Client: How does a binder grip a site that mixes a strand's backbone hydrogen-bonding groups with greasy side chains and scattered charges? My target is the Roadblock/LAMTOR2 domain-containing protein of Streptomyces mobaraensis.

Its sequence: MNRMALPHRYATVPLTVLPARQAYARERIAGRQPAPGSSSTPGPGNPLCQGHTAMDKFSKVQELLDKSVEKVPELRRALVVGADGLLLFHSPADTHTDGEAQKRAAMASSLGSIVKQMAAAEGFGPVVQSLLEAENGVCLFGRIEHDTVIGLYASRGAEGDVAYELGVLLTALPELLVGDPRRLMISGAS

My starting 94-residue minibinder: SPDEPLNVTLHFEFFDVDGVPWVKIVIKEDGSDKEVTLTMSIESLIKFLDENEEFYADFEEIKELTKIDPKDLTFDQEVILTTDFVRIFLLLNN

Computed backbone of the complex, before any changes:
């Protein structure tokens, strides 16, 4: 069946996501005992995440990318790419429907994996950043936790300013992108 | 507030790029102006789901849907997969 020929290519879906604290409280009200050691659950707030929802953090990430792109005229694009090339954020935040942003994300992720393997083979330790310098442009890639890549794409002429912006993002984004949830679940589930 | 349920309205647009199926996802928080847009191939979306099996809303249904070639998914199947992707993504990042 050809999806482009289908009459309904758009969907609207309501969704409710329960916080871990509320889900835990409902279990206690139903008379179930949590596993031993879960008595410390009344203080679930992570101090770095206190008062912030996922939507607040995501809006802040997008704002930071947009501010960097606006601040440096040569900086054409900024992106945040999760493991396996998942495009998480892109600036400008214009339409993503042409697929170019996802292609960029896939290439940035692949490059990140290659440079990680190269550094490991030499015993250099974790990759901090990578530079692609071409005749008419530069790309700077930074790495944070969980194989997340920050990519900055710029024309020539302001490499120092672009590097400074990468440094700002490498400092700010880890706090907003609270690490791999699998690591958090492993500590609670094992 | 992180202590309350997160109520959102999702808007999906399914489209093709060079014959490859994609989705644009707009997540709008109910009762606010907060809005986030994600765009990905259905293949990438399925890879994320396969890596997060422990969180599936309906294990048997989602597991069977992730085995289908993205080009062969029906509209309803794409909606189900994409909804569960967003639920898990928000859960893991909240």
């Amino acid at each position: 069946m050809n999806r482009m020929a289908l009459p309904h290519r758009y969907a609207t879906v309501p969704l409710t996501v329960l916080p871990a604290r509320q889900a835990y409280a409902r279990e206690r009200i139903a008379g179930r005992q949590p596993a031993p050691g879960s008595s410390s659950t009344p203080g679930p707030g992570n101090p770095l995440c206190q008062g912030h929802t996922a939507m607040d953090k995501f809006s802040k990430v997008q704002e930071l990318l947009d501010k960097s792109v606006e601040k440096v005229p040569e900086l054409r694009r900024a992106l945040v790419v999760g493991a396996d090339g998942l495009l998480l954020f892109h600036s400008p935040a214009d339409t993503h429907t042409d697929g170019e942003a996802q292609k960029r994300a896939a290439m940035a992720s692949s490059l990140g994996s290659i440079v990680k393997q190269m550094a490991a083979a030499e015993g250099f330790g974790p990759v901090v950043q990578s530079l692609l310098e071409a005749e008419n442009g530069v790309c700077l890639f930074g790495r944070i936790e969980h194989d997340t890549v920050i990519g900055l794409y710029a024309s020539r002429g302001a490499e120092g300013d672009v590097a400074y912006e990468l440094g700002v993002l490498l400092t700010a984004l880890p706090e907003l992108l609270v690490g791999d949830p699998r690591r958090l679940m492993i500590s609670g589930a094992s | 507030s992180p202590d309350e349920p997160l109520n959102v309205t999702l808007h999906f647009e399914f489209f093709d790029v060079d014959g490859v199926p994609w989705v644009k996802i707009v997540i709008k928080e109910d009762g606010s102006d907060k809005e986030v847009t994600l765009t990905m191939s259905i293949e990438s979306l399925i890879k994320f789901l396969d890596e997060n099996e422990e969180f599936y809303a309906d294990f048997e249904e989602i597991k069977e849907l992730t085995k289908i070639d993205p080009k062969d998914l029906t509209f309803d199947q794409e909606v189900i997969l994409t909804t569960d992707f967003v639920r898990i993504f928000l859960l893991l990042n909240n």

Consultant: It has to match both polarity and shape. All structures and outcomes here are computed predictions, plausible but unverified.

Client: Does the first trial, N7Y/F14N/F48H, make it bind better?

Consultant: No, it is predicted to bind worse. Originally, binder Asn7 hydrogen-bonds to target Thr16, and binder Phe14 pairs backbones with target Arg9 and rests against it. Binder Phe48 has no lasting contact. The variant cannot be placed reliably, so the cause is unclear. The start remains the working design.

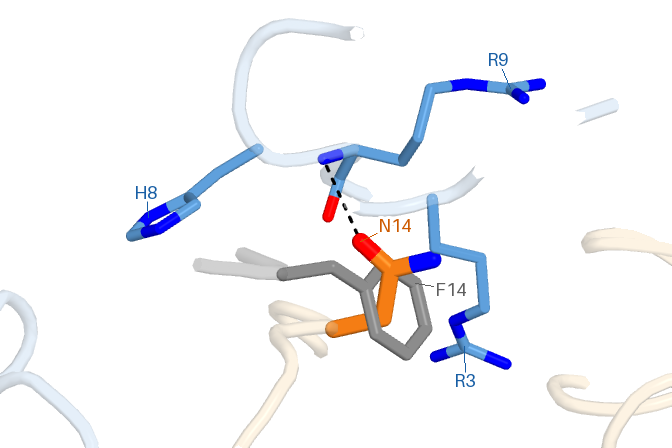
F14N near target Arg3, His8 and Arg9, with the old side chain gray, the new one orange and target residues blue. In every panel, a dashed line is a polar contact in that particular model; some don't hold up in repeat predictions, and the text doesn't count them.

Client: Does D3N/E51A/K71N lose affinity?

Consultant: No, predicted affinity is preserved. Binder loop residue 3 loses its salt bridge to target Arg21, while E51A removes a negative charge near target Asp84, and residue 71 hardly touched anything. The effects may cancel. Nothing is kept.

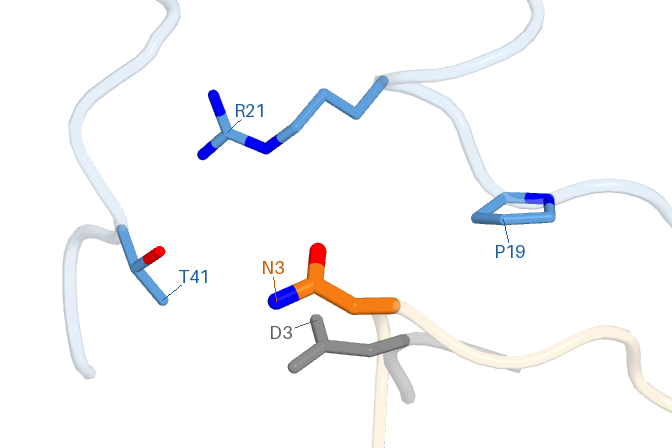
D3N beside target Pro19 and Arg21.

Client: Is binding lower or higher after F12W/P21T?

Consultant: Lower, by prediction, so both are dropped. Binder Phe12 pairs with target Ala11 and covers it and Val13; binder Pro21 meets target Arg3. Tryptophan may be too bulky for this strand position, but no dependable complex emerges to show that.

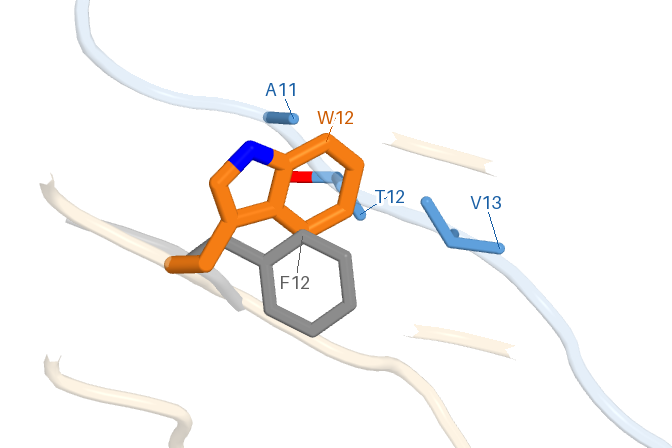
F12W, laid onto the earlier pose, with target Ala11, Thr12 and Val13.

Client: Briefly: V17I/E35P/N93F and binding?

Consultant: Greatly impaired in the model, and not kept. Binder Val17 had touched target Gly99, and binder Asn93 target Phe58; the new contacts are uncertain. Proline lacks a backbone NH and could disrupt the binder's third strand, though no edit is isolated.

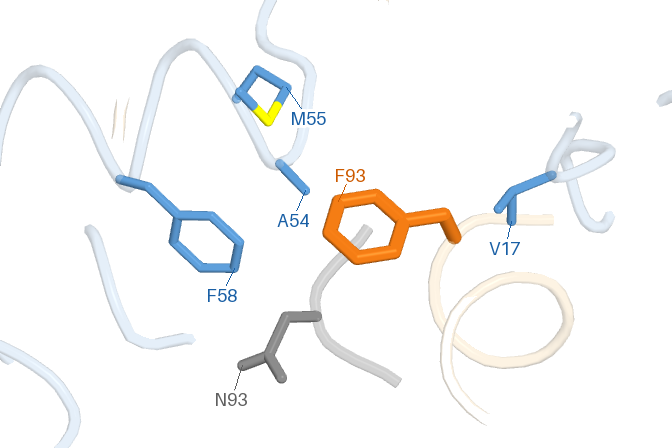
N93F, laid onto the earlier pose, near target Ala54, Met55 and Phe58.

Client: True or false: V8L/F48L/F55M would cost some binding.

Consultant: False; predicted binding is retained. Binder Leu8 keeps valine's backbone bond and packing with target Leu15 and also reaches target Met55 as the pose shifts. The other two positions make little or no contact. With no net gain, the working design stands.

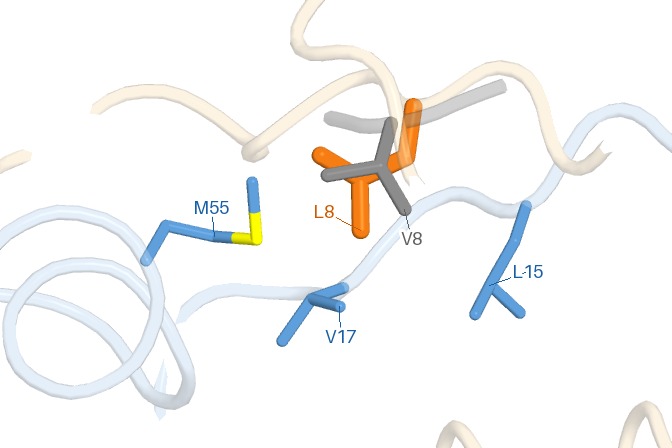
V8L with target Leu15, Val17 and Met55, the old binder laid onto the new pose.

Client: If W22N/S44T/E78H were built, would it beat the working design?

Consultant: Most likely, yes; it is predicted to bind better and becomes the working design. In the binder's first helix, Thr44 leans on target Leu86, where serine had no stable contact. Its extra methyl may suit that greasy neighbor. Meanwhile, binder residue 22 largely releases target Gln102, and binder residue 78 loses its salt bridge to target Arg3, so credit stays with the set.

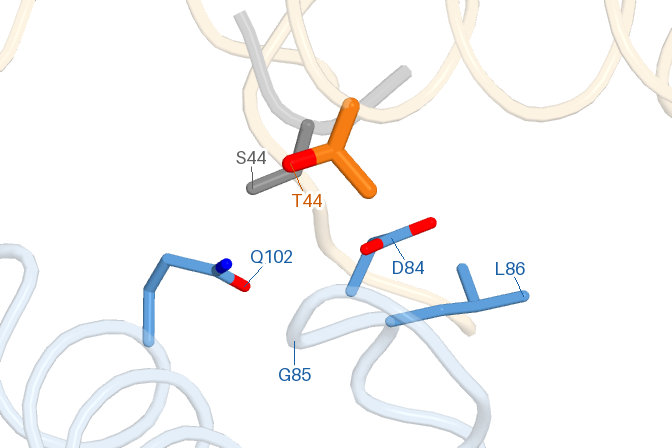
S44T beside target Asp84, Gly85 and Leu86.

Client: Does S1L/N93V make it bind better?

Consultant: No, modelled binding is worse, and neither stays. Binder residue 1 only grazes the target either way, and binder Val93 meets target Phe58 as asparagine did. Nearby, binder Leu92 loses target Pro181, but the contacts offer no clear explanation.

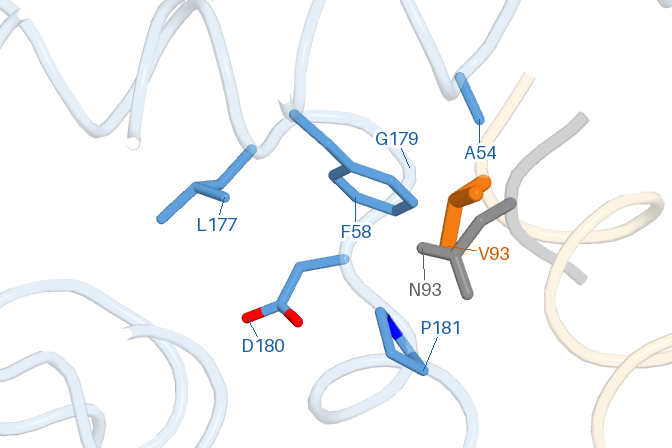
N93V near target Ala54, Phe58 and Pro181.

Client: Does L6I/L10F/F75H lose affinity?

Consultant: Yes, a large loss is predicted, so it is discarded. Binder Leu6 and Leu10 pair backbones with target Val17 and Val13, while binder Phe75 lies against target Arg9 and Tyr10. Altered branching, bulk and polarity could spoil that fit, although the variant has no trustworthy placement.

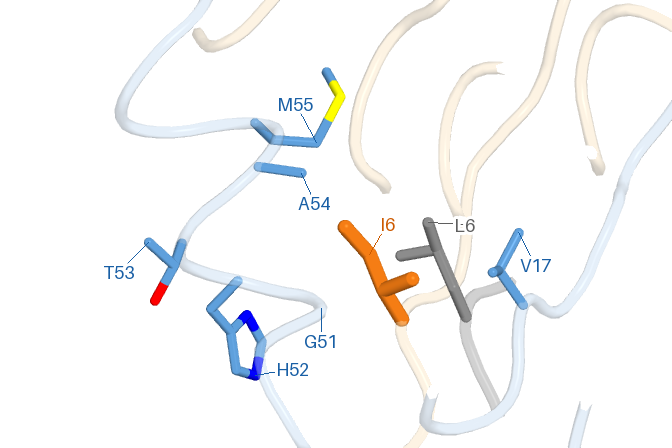
L6I near target Val17 and Met55.

Client: Is binding lower or higher after L10N/V36Q/N52H?

Consultant: Much lower, as computed, so the working design stays. Binder Asn10 keeps the backbone pairing but loses leucine's packing against target Val13 and Leu15. Binder Gln36 gives up valine's hold on target Met55 and Phe58, residue 52 loses only a glancing contact, and the pose moves. Polar amides probably suit these greasy patches poorly.

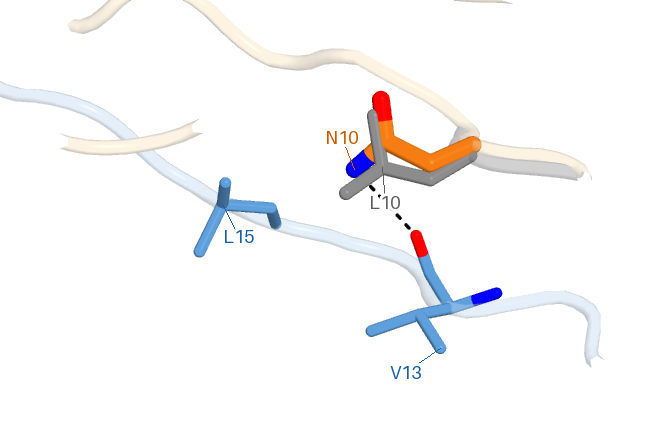
L10N with target Val13 and Leu15, the old binder laid onto the new pose.

Client: Briefly: L6V/K47M/N94W and binding?

Consultant: Predicted to suffer badly; none is kept. The shorter binder Val6 no longer reaches target Met55, and neutral binder Met47 loses lysine's salt bridge to target Asp84. Binder Trp94 trades a hydrogen bond to target Ala54 for packing against target Val17, Leu18 and Pro19, which does not rescue the set.

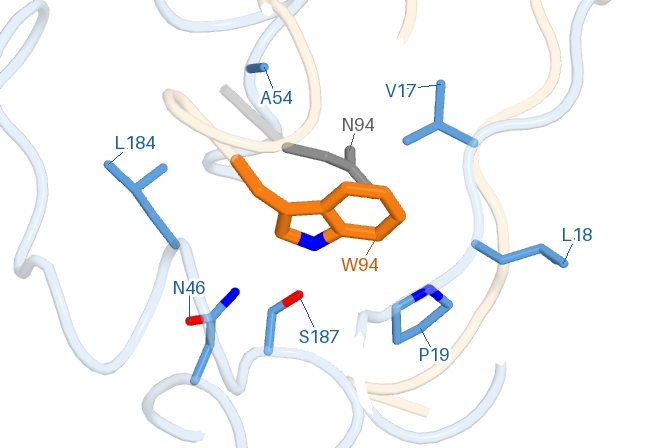
N94W near target Val17, Leu18, Pro19 and Ala54.

Client: True or false: E35S/T39I/N94Q would cost some binding.

Consultant: False; predicted binding rises greatly, making this the working design. Binder Thr39 had only brushed target Leu87 and Gln102. Ile39 nestles against both and target Asp98, and pairs backbones with Leu87; its larger nonpolar surface may help. Binder residue 94 switches its hydrogen bond from the backbone of target Ala54 to that of Ala20, while binder residue 35 stays peripheral.

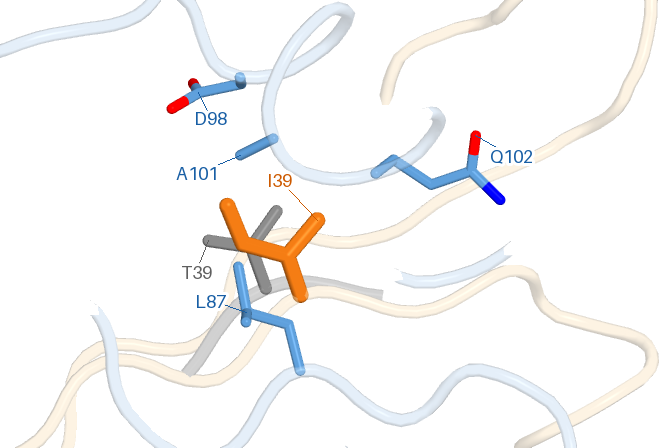
T39I among target Leu87, Asp98 and Gln102.

Client: If built, would D18S/E51L/F55Y beat the working design?

Consultant: Probably not; it is expected to fall far short and is set aside. Binder loop residue 18 loses its salt bridge to target Lys103, a plausible cost. In the shifted pose, binder Leu51 meets target Ile186 instead of holding a like charge near target Asp84, and binder Tyr55 merely skims target Arg182.

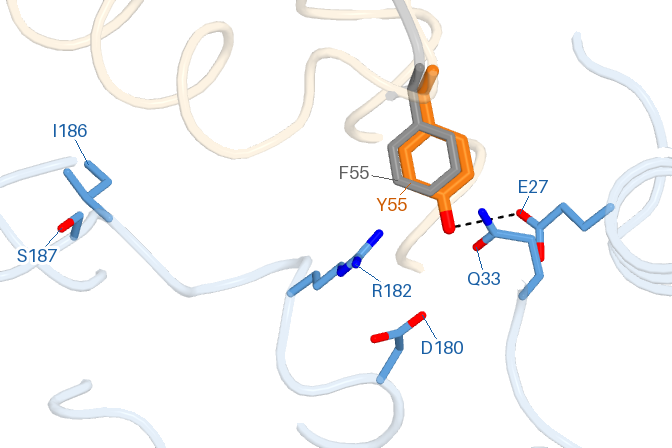
F55Y near target Glu27, Arg182 and Ile186.

Client: Does E4I/E29N/F89S make it bind better?

Consultant: No, predicted binding is far worse, so these go too. Binder Glu4 was marginal, and binder Glu29 touched target Met55. Binder helix residue Phe89 spanned target Phe58 and Leu88, which small, polar serine is unlikely to manage. Without a credible bound structure, that remains an inference.

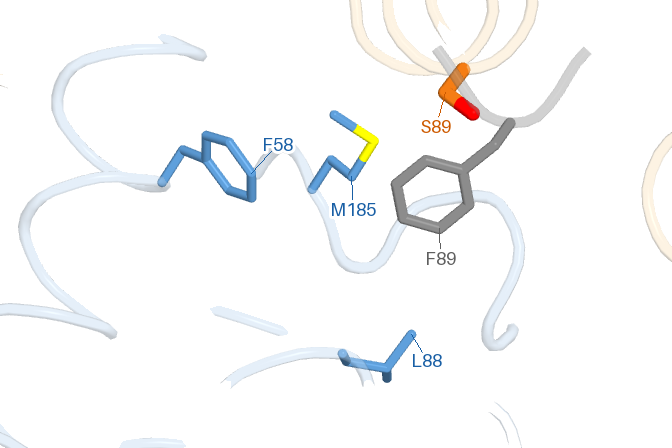
F89S beside target Phe58 and Leu88.

Client: Does H11N/L45A lose affinity?

Consultant: No, it gains predicted affinity, and both edits join the working design. Binder Asn11 keeps histidine's hydrogen bond to target Thr12 without its packing, and binder residue 45 has no persistent target contact before or after. The contacts do not explain the gain.

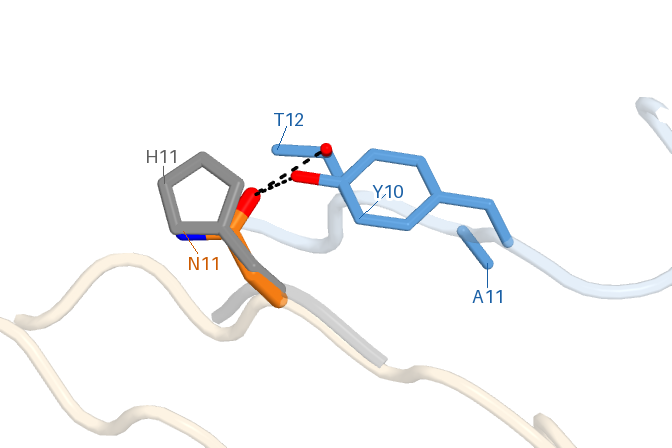
H11N beside target Tyr10, Ala11 and Thr12.

Client: Is binding lower or higher after I39T/T44S/Q94N?

Consultant: Much lower in the prediction, so these reversals are rejected. Binder Thr39 still pairs with target Leu87, so that bond does not require isoleucine, but it exchanges target Asp98 and Gln102 for His96. Binder Ser44 loses threonine's hydrogen bond to target Asp84 and its packing with target Leu86. Binder Asn94 regains target Ala54, replacing glutamine's now faint contacts. Lost packing at 39 and 44 is plausibly responsible, though neither is isolated.

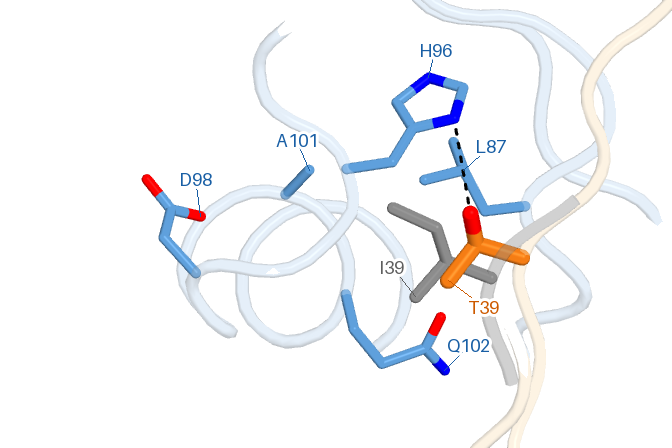
I39T among target Leu87, His96, Asp98 and Gln102.

Client: Which design is best overall?

Consultant: The one carrying H11N/W22N/E35S/T39I/S44T/L45A/E78H/N94Q, predicted to bind far better than the start, with a confidently modelled interface.

Its sequence: SPDEPLNVTLNFEFFDVDGVPNVKIVIKEDGSDKSVTLIMSIETAIKFLDENEEFYADFEEIKELTKIDPKDLTFDQHVILTTDFVRIFLLLNQ

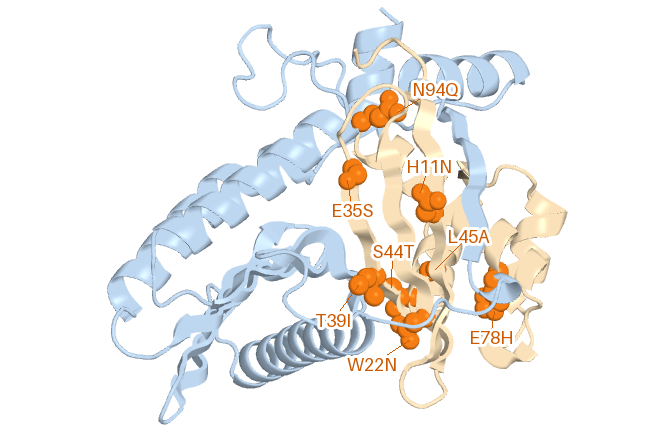
The final complex, target pale blue and binder pale orange, with side chains that differ from the start as orange spheres.

Client: What does this target want from a binder?

Consultant: The predictions favor a binder strand whose Leu6, Val8, Leu10, Phe12 and Phe14 pair with target Val17, Leu15, Val13, Ala11 and Arg9 while supplying nonpolar packing. Leucine also seems tolerated at binder position 8, and asparagine suffices at 11. They favor hydrophobic binder Val36 and Phe89 against target Phe58, binder Ile39 against target Leu87, binder Thr44 beside target Asp84 and Leu86, and acidic binder Asp18 facing target Lys103.

They disfavor sets that shrink those packing residues or make them polar, enlarge binder positions 10 or 12, or put proline in the third strand. Since every trial combines edits, each single-position preference is an inference.